Target, YcgL domain-containing protein IPMB12_08750: MWCFIYRSTKKMGSYLYIEKENDFSPVPEELMKLFGKPVFAMKLYLDDARKLAAATPQEIKQKMAEQGYFLQMLREDDFKI

Starting nanobody binder (both chains numbered sequentially): ELQLVESGGGLVQAGGSLTVSCAASGDTSSIFNRGWSRQAPGKERELVAEISRSGSTHYADTVKGRFTISRDNAKNTLYLQMNSLKPEDTAMYYCAADTRTGLLLGLHWGQGTQVTVSG

Here is the predicted structure of the unmutated complex.
């Protein structure tokens, strides 16, 4: 699957993964307020057949299927409400 | 492992200019974005300027028009040219690099260089 990855300037070291470029509608408004203005980083293809070494690709795909996004946090406290 | 070392900080008069540098060594091929952040005493660290691998730049509104980020890819060195300096620009300036190794994204910081603007 393709994903589009954005950097947080407000919570540096945090990255947000979505399925459609510039479509943040799946992301809760409160989370987007804490994340700040997203800055496009890269488009990445998640290929299960080539990247079987770690659970991280499976975790990303599972979260994308469940909620429409994946948030990689540097500090979990950055996103506590 | 990626290492970032800042240099070029110092004391400068208000209205003056200063250039800070950041040399990157180690696993520099993983870098997809580089930038400068600053932290004044008692304040949170804030983004100042950044440059992507493709060369796209972004500046904080407080420094736009006064600061210029640039890089020398052959030397793995990032620069911040600071002009028309103000006392409120006084801070520790940190170099940062966003990295990707496989699917692992991360952020690396240098130890910082102090910039003090007097007057």
């Amino acid at each position: 699957m393709w994903c589009f990855i954005y950097r947080s300037t407000k919570k540096m070291g945090s990255y947000l993964y979505i399925e459609k470029e510039n479509d943040f509608s799946p992301v809760p408004e409160e989370l987007m307020k804490l994340f700040g203005k997203p800055v496009f980083a890269m488009k990445l293809y998640l290929d299960d057949a080539r990247k079987l070494a770690a659970a991280t690709p499976q975790e990303i795909k599972q979260k994308m299927a469940e909620q429409g996004y994946f948030l990689q946090m540097l500090r979990e406290d950055d996103f506590k409400i | 492992e990626l290492q970032l070392v800042e240099s070029g900080g110092g004391l400068v008069q208000a209205g003056g200019s200063l250039t800070v540098s950041c040399a990157a060594s180690g696993d520099t091929s993983s870098i997809f974005n580089r930038g400068w952040s600053r932290q004044a005493p008692g304040k949170e660290r804030e983004l100042v300027a950044e440059i992507s691998r493709s060369g796209s730049t972004h500046y904080a509104d407080t420094v736009k028009g006064r600061f210029t980020i640039s890089r020398d890819n052959a030397k793995n060195t990032l620069y911040l040219q600071m002009n028309s300096l103000k006392p409120e620009d006084t801070a520790m300036y940190y170099c940062a690099a966003d990295t990707r190794t496989g699917l692992l994204l991360g952020l690396h910081w240098g130890q910082g260089t102090q910039v003090t603007v007097s007057g």

All structures and outcomes here were computed predictions rather than measurements, and real binding may differ.

## Trial 1: positions 33 and 98

The binder received N33->V in CDR1 and D98->E in CDR3, and scored above the starting design. V33 still lay against target R7 but lost the asparagine's hydrogen bond. E98 kept the hydrogen bond to target Y15, formed a salt bridge with target R7 and touched target M12. Glutamate's extra methylene plausibly helped its charge reach the arginine.

The pose also shifted, bringing binder L47 to target K10 and binder H58 to target T9, while binder F32 and L103 lost some contacts. Neither substitution was isolated, and both entered the running best design, called the reference from here on.

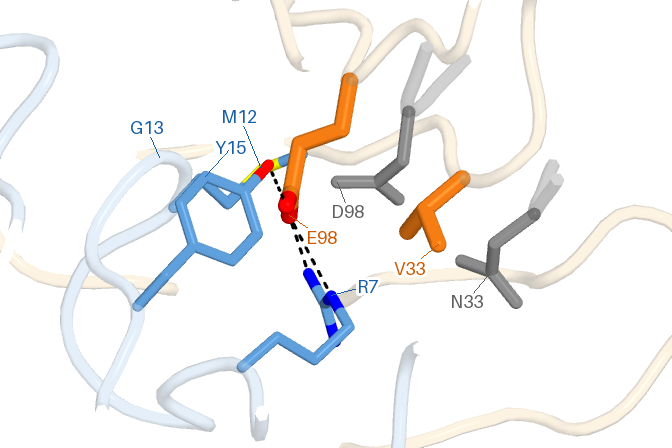
Binder D98->E and N33->V with target R7, M12, G13 and Y15, showing old side chains in gray, new ones in orange and target residues in blue. Here and below, any dashes link polar atoms that lie close in one sampled model; a bond that most other predictions lack is treated as absent in the text.

## Trial 2: position 100

With R100->A in CDR3, predicted binding was far weaker. Binder R100 had rested against M42 on a target strand, and the variant could not be placed reliably. Arginine's long hydrocarbon stem can cover a methionine in a way that alanine cannot, so lost packing was a likely cause, though its polar tip may also have mattered. R100 stayed.

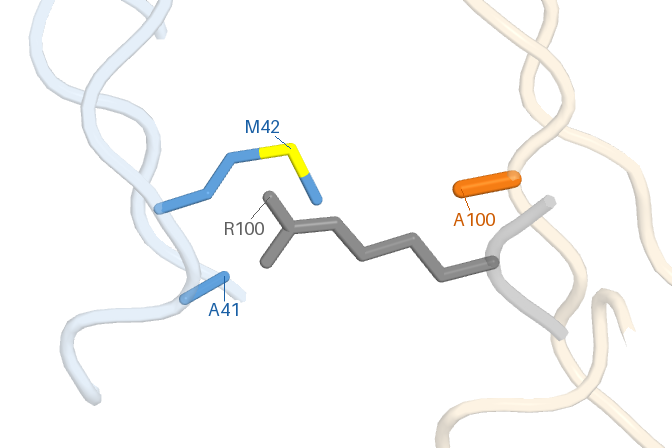
Binder R100->A beside target A41 and M42.

## Trial 3: position 103

L103->H, also in CDR3, was predicted to bind better than the reference and was carried forward. Both side chains contacted target L44 and R50, so a change of partners did not explain the gain. Histidine's flat, polar ring may have been better suited to a surface shared by a leucine and a charged arginine.

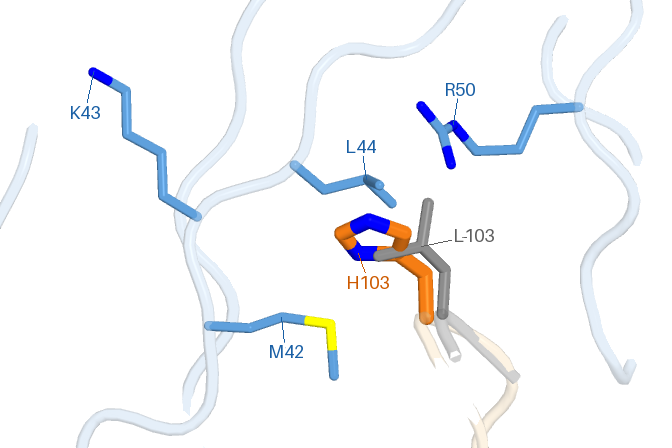
Binder L103->H with target M42, K43, L44 and R50.

## Trial 4: positions 34, 53 and 58

R34->M in CDR1 was combined with R53->D and H58->N in CDR2, and the design scored above the reference. Binder H58 had leaned on target T9, whereas N58 hydrogen-bonded to the backbone of that loop residue, a natural role for a small amide. Binder position 34 only grazed target M12 before and after, and position 53 had no lasting partner.

The hydrogen bond may have helped, as may removing positive charge from a binder facing target R7, K10 and K11. These effects could not be separated. All three substitutions were kept.

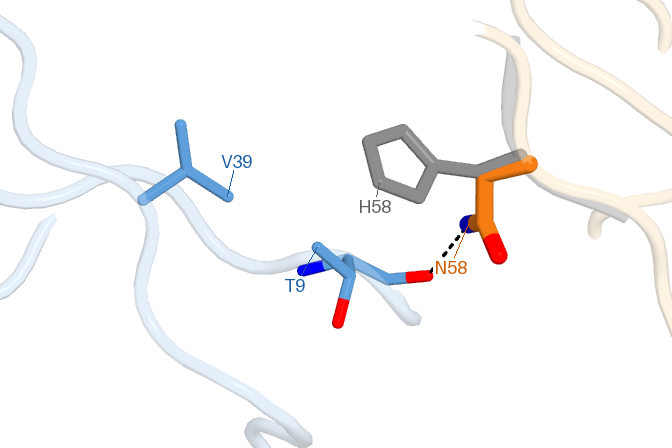
Binder H58->N near target T9 and V39.

## Trial 5: positions 33 and 103

V33->N and H103->L restored two starting residues, and predicted binding became much weaker. Binder N33 only brushed target R7, where valine had packed. L103 still touched target L44 and R50, but lacked the hydrogen bond that histidine made to R50 in the current reference.

Binder E98 also lost its salt bridge to target R7, while gaining a hydrogen bond to the backbone of target G13. This suggested that position 33 could influence the nearby charge pair. Both reversions were discarded.

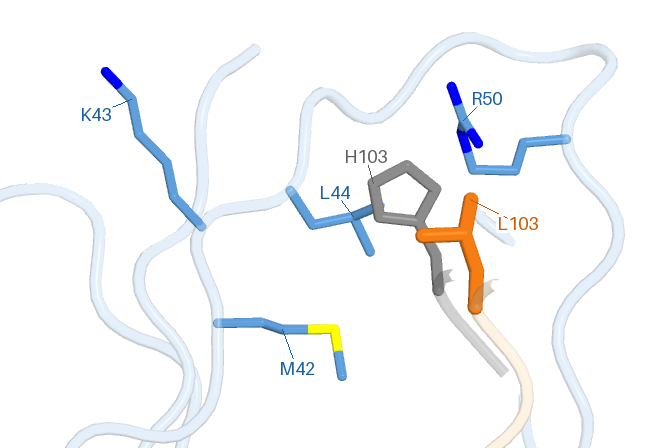
Binder H103->L alongside target M42, K43, L44 and R50.

## Trial 6: positions 98 and 105

The CDR3 pair E98->Q and L105->Q scored far below the reference and was dropped. No dependable pose emerged. Binder E98 had paired with target R7, and binder L105 had nestled against target Y15 and M42. Glutamine removed the charge at the first site and put a polar amide into the largely hydrophobic second site, and either change could have caused the loss.

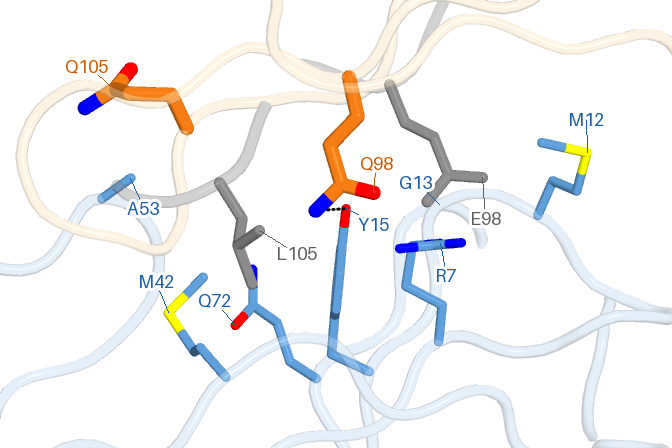
Binder L105->Q and E98->Q among target residues including R7, M12, Y15 and M42.

## Trial 7: positions 58, 98 and 104

A variant with N58->H in CDR2, plus E98->H and L104->I in CDR3, was predicted to bind far worse. Binder H98 still hydrogen-bonded to target Y15 but met target R7 without a salt bridge. H58 lost the bond to the target T9 backbone, and I104 contacted target A55 instead of L52 and A53.

The pose moved too, and its losses included the hydrogen bond from binder R100 to the backbone of target A41. The missing acid was again a suspect, though not the only one. The reference was unchanged.

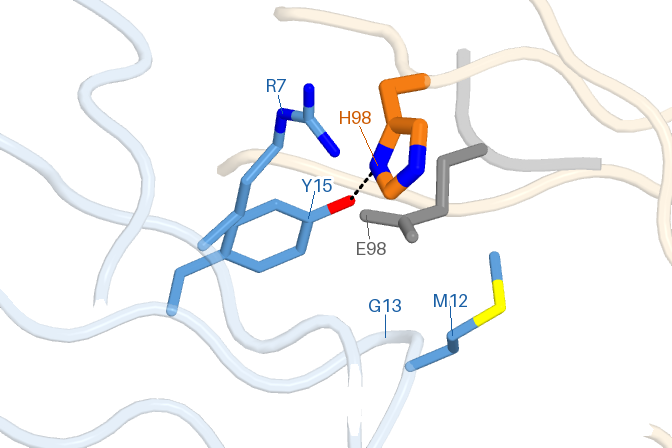
Binder E98->H with target R7, M12, G13 and Y15.

## Trial 8: positions 33 and 105

V33->I in CDR1 and L105->M in CDR3 made predicted binding far weaker. The contacts did not account for this: binder I33 still met target R7, M105 still met target Y15 and M42, and binder E98 even gained contacts. Both substitutions preserved hydrophobicity, so shape or flexibility may have mattered at one or both sites. Neither was retained.

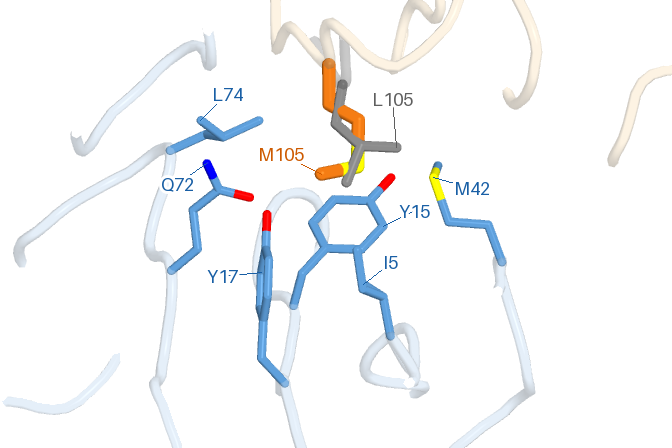
Binder L105->M amid target I5, Y15, Y17, M42, Q72 and L74.

## Trial 9: positions 32, 98 and 105

F32->Q in CDR1 came with E98->R and L105->G in CDR3. The design scored far below the reference and was set aside. Its placement was too uncertain to yield contacts, leaving only the old ones to reason from. Arginine would put a positive charge beside target R7, and glycine would leave no side chain to cover target Y15 and M42. Binder F32 had made only glancing contact, so it seemed the least likely cause.

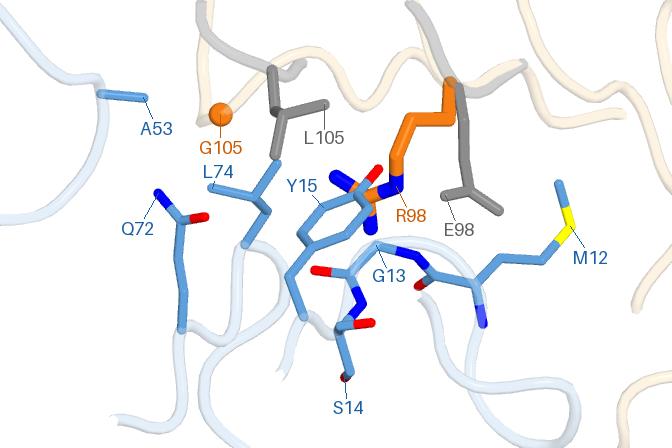
Binder E98->R and L105->G, laid onto the earlier design's pose, near target M12, G13, Y15 and L74.

## Trial 10: position 105

L105->I alone was predicted to bind worse. Isoleucine kept the contacts with target Y15 and M42 and added target L74, while binder E98 gained contacts with target G13 and Y15. Additional contacts thus did not guarantee a better design. Isoleucine branches closer to the backbone than leucine and may have fitted this strand surface less comfortably. L105 remained.

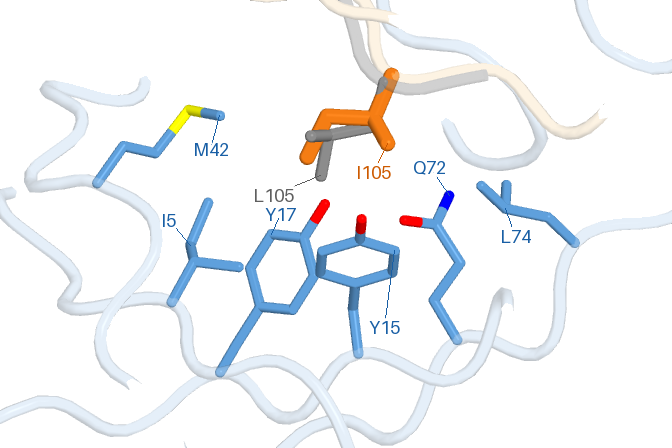
Binder L105->I with target residues including I5, Y15, M42 and L74.

## Trial 11: positions 50 and 107

After E50->D in CDR2 and L107->I in CDR3, predicted binding was about the same. The shorter acid still formed a salt bridge with target R7 and also touched target M12. Binder I107 retained leucine's contacts with target M12, G13 and L74 and reached target R75. Preserving the charge at one site and the aliphatic bulk at the other apparently sufficed. The reference kept E50 and L107.

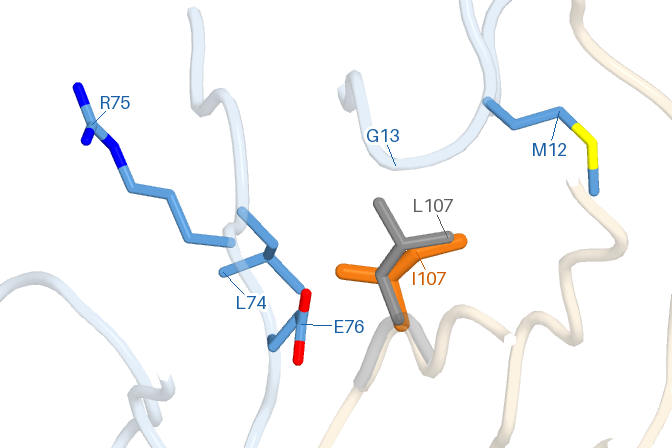
Binder L107->I beside target M12, G13, L74, R75 and E76.

## Trial 12: position 107

The single CDR3 substitution L107->W scored far below the reference and was rejected. Leucine had sat against the target loop residues M12, G13 and L74, whereas the tryptophan variant had no trustworthy binding mode. Since isoleucine had been tolerated, the large, rigid indole was probably too bulky for the space between these loops.

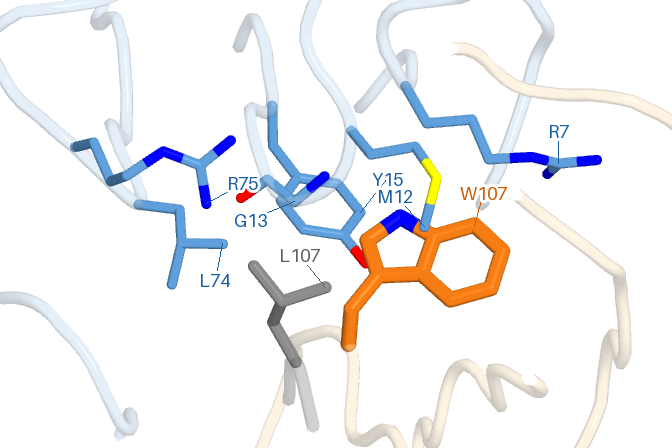
Binder L107->W with target residues including M12, G13, Y15 and L74.

## Trial 13: positions 33 and 104

With V33->Y in CDR1 and L104->E in CDR3, predicted binding was stronger. Binder Y33 lay against target R7, as valine had, but offered an aromatic face, which can interact favorably with arginine's positive charge. E104 gave up leucine's packing against target L52 and A53 and only skimmed target M42 and K51, with no salt bridge.

Elsewhere, binder F32 gained contact with target R7 and A41, and binder L105 with target I5. The gain may have reflected this closer fit, but could not be assigned to either substitution. Both joined the reference.

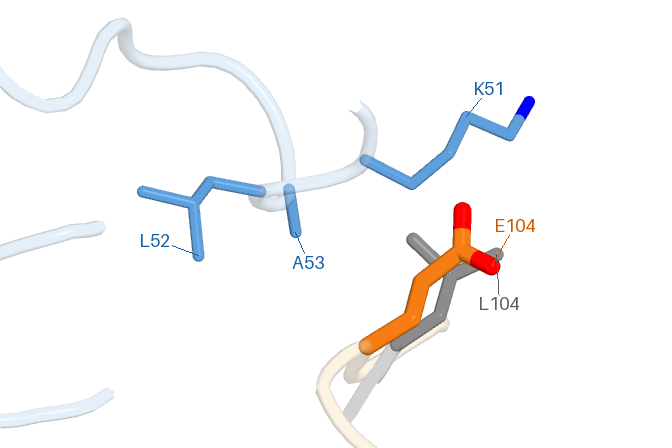
Binder L104->E near target K51, L52 and A53.

## Trial 14: positions 33 and 107

Y33->L and L107->D gave a design predicted to bind far worse, and neither was kept. The binder could not be positioned with any certainty. Leucine removed the aromatic ring beside target R7, while aspartate brought a short, charged side chain to the nonpolar patch of target M12 and L74. Burying that charge would probably be costly, although the two effects were not separated.

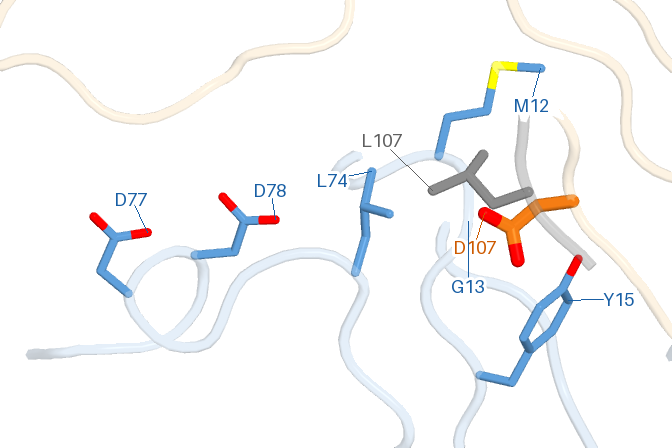
Binder L107->D among target M12, G13, Y15, L74, D77 and D78.

## Trial 15: position 108

H108->R, at the end of CDR3, scored roughly level with the reference. Neither side chain held a persistent contact with the target, which probably explained the tolerance, even directly beside the sensitive binder position 107. H108 was retained.

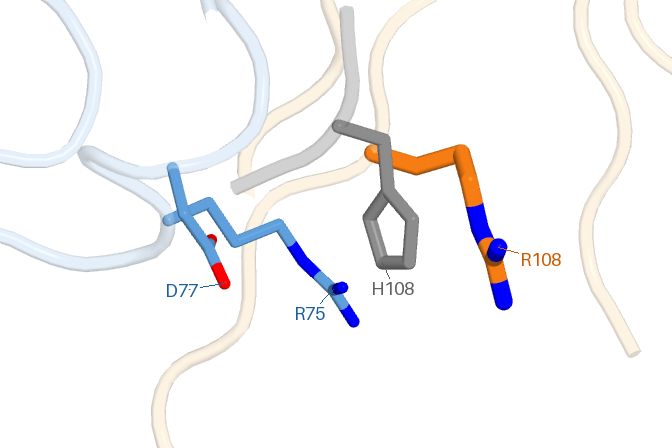
Binder H108->R with target R75 and D77.

## Trial 16: positions 33, 58 and 104

Y33->N, N58->H and E104->K altered all three CDRs, and predicted binding was much weaker. Binder N33 scarcely reached target R7, binder F32 lost target R7 and A41, and binder E98 lost its salt bridge, as in trial 5. H58 touched target T9 without the backbone hydrogen bond. K104 contacted target A53, possibly bringing its charge unfavorably near target K51. Loosening around target R7 seemed a likely contributor, and the reference stood.

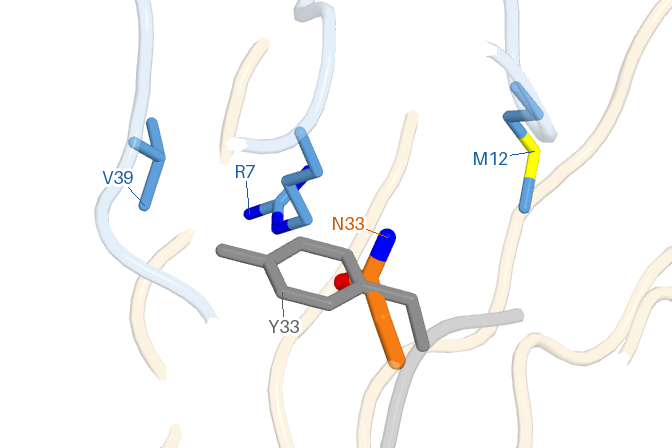
Binder Y33->N beside target R7, M12 and V39.

## Trial 17: positions 33 and 104

Y33->N paired with E104->I scored below the reference and was not adopted. Binder I104 packed against target A53, but N33 again made only marginal contact with target R7. The contacts gained by binder F32 and L105 in trial 13 disappeared.

The salt bridge from binder E98 survived this time, which may partly explain why the loss was smaller than in trial 16. Asparagine at position 33 therefore did not always break that bridge, although every variant that restored it fell behind.

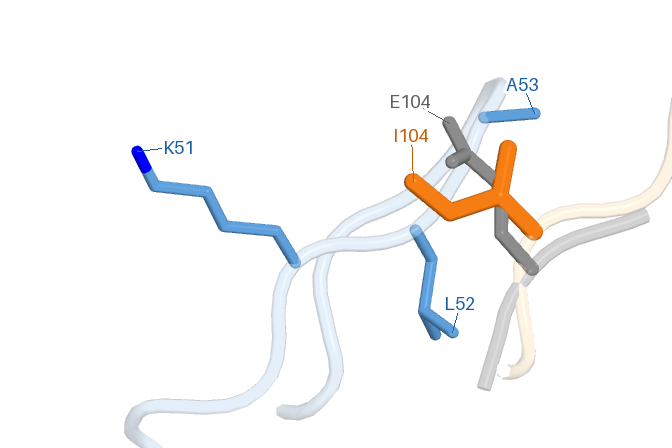
Binder E104->I with target K51, L52 and A53.

## Final design

The best design overall came from trial 13 and scored far above the start. It carried N33->Y, R34->M, R53->D, H58->N, D98->E, L103->H and L104->E.

Final sequence: ELQLVESGGGLVQAGGSLTVSCAASGDTSSIFYMGWSRQAPGKERELVAEISDSGSTNYADTVKGRFTISRDNAKNTLYLQMNSLKPEDTAMYYCAAETRTGHELGLHWGQGTQVTVSG

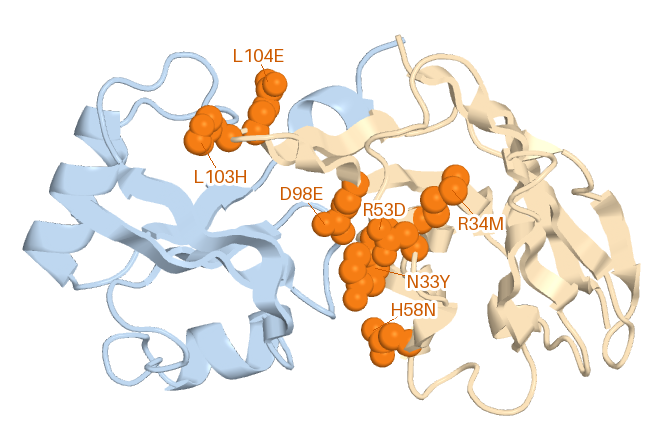
The final complex, with the target in pale blue, the binder in pale orange and side chains that differ from the start as orange spheres.

## What the predictions favored

The predictions favored surrounding target R7 with acids and packing surfaces: binder E50 and E98 supplied salt bridges, and F32 and Y33 supplied aromatic rings. E98 also hydrogen-bonded to target Y15 and the backbone of target G13. Aspartate appeared acceptable at binder position 50.

The target's nonpolar surface favored medium-sized aliphatic side chains. Leucine did best at binder position 105, against target I5, Y15 and M42, while leucine or isoleucine suited position 107, against target M12, G13 and L74.

Around these sites, the favored binder had the long R100 at target A41 and M42, histidine at 103 beside target L44, and N58 bonded to the target T9 backbone. Its framework also took part, with L47 on target K10 and M12, and R45 and W109 on target D78, though these residues were never varied.

The clearest binder changes to avoid, each predicted to weaken binding on its own, were alanine at 100, isoleucine at 105 and tryptophan at 107. Combined substitutions argued less directly against asparagine at 33, losing the acid at 98, other replacements for L105, and a negative charge at 107.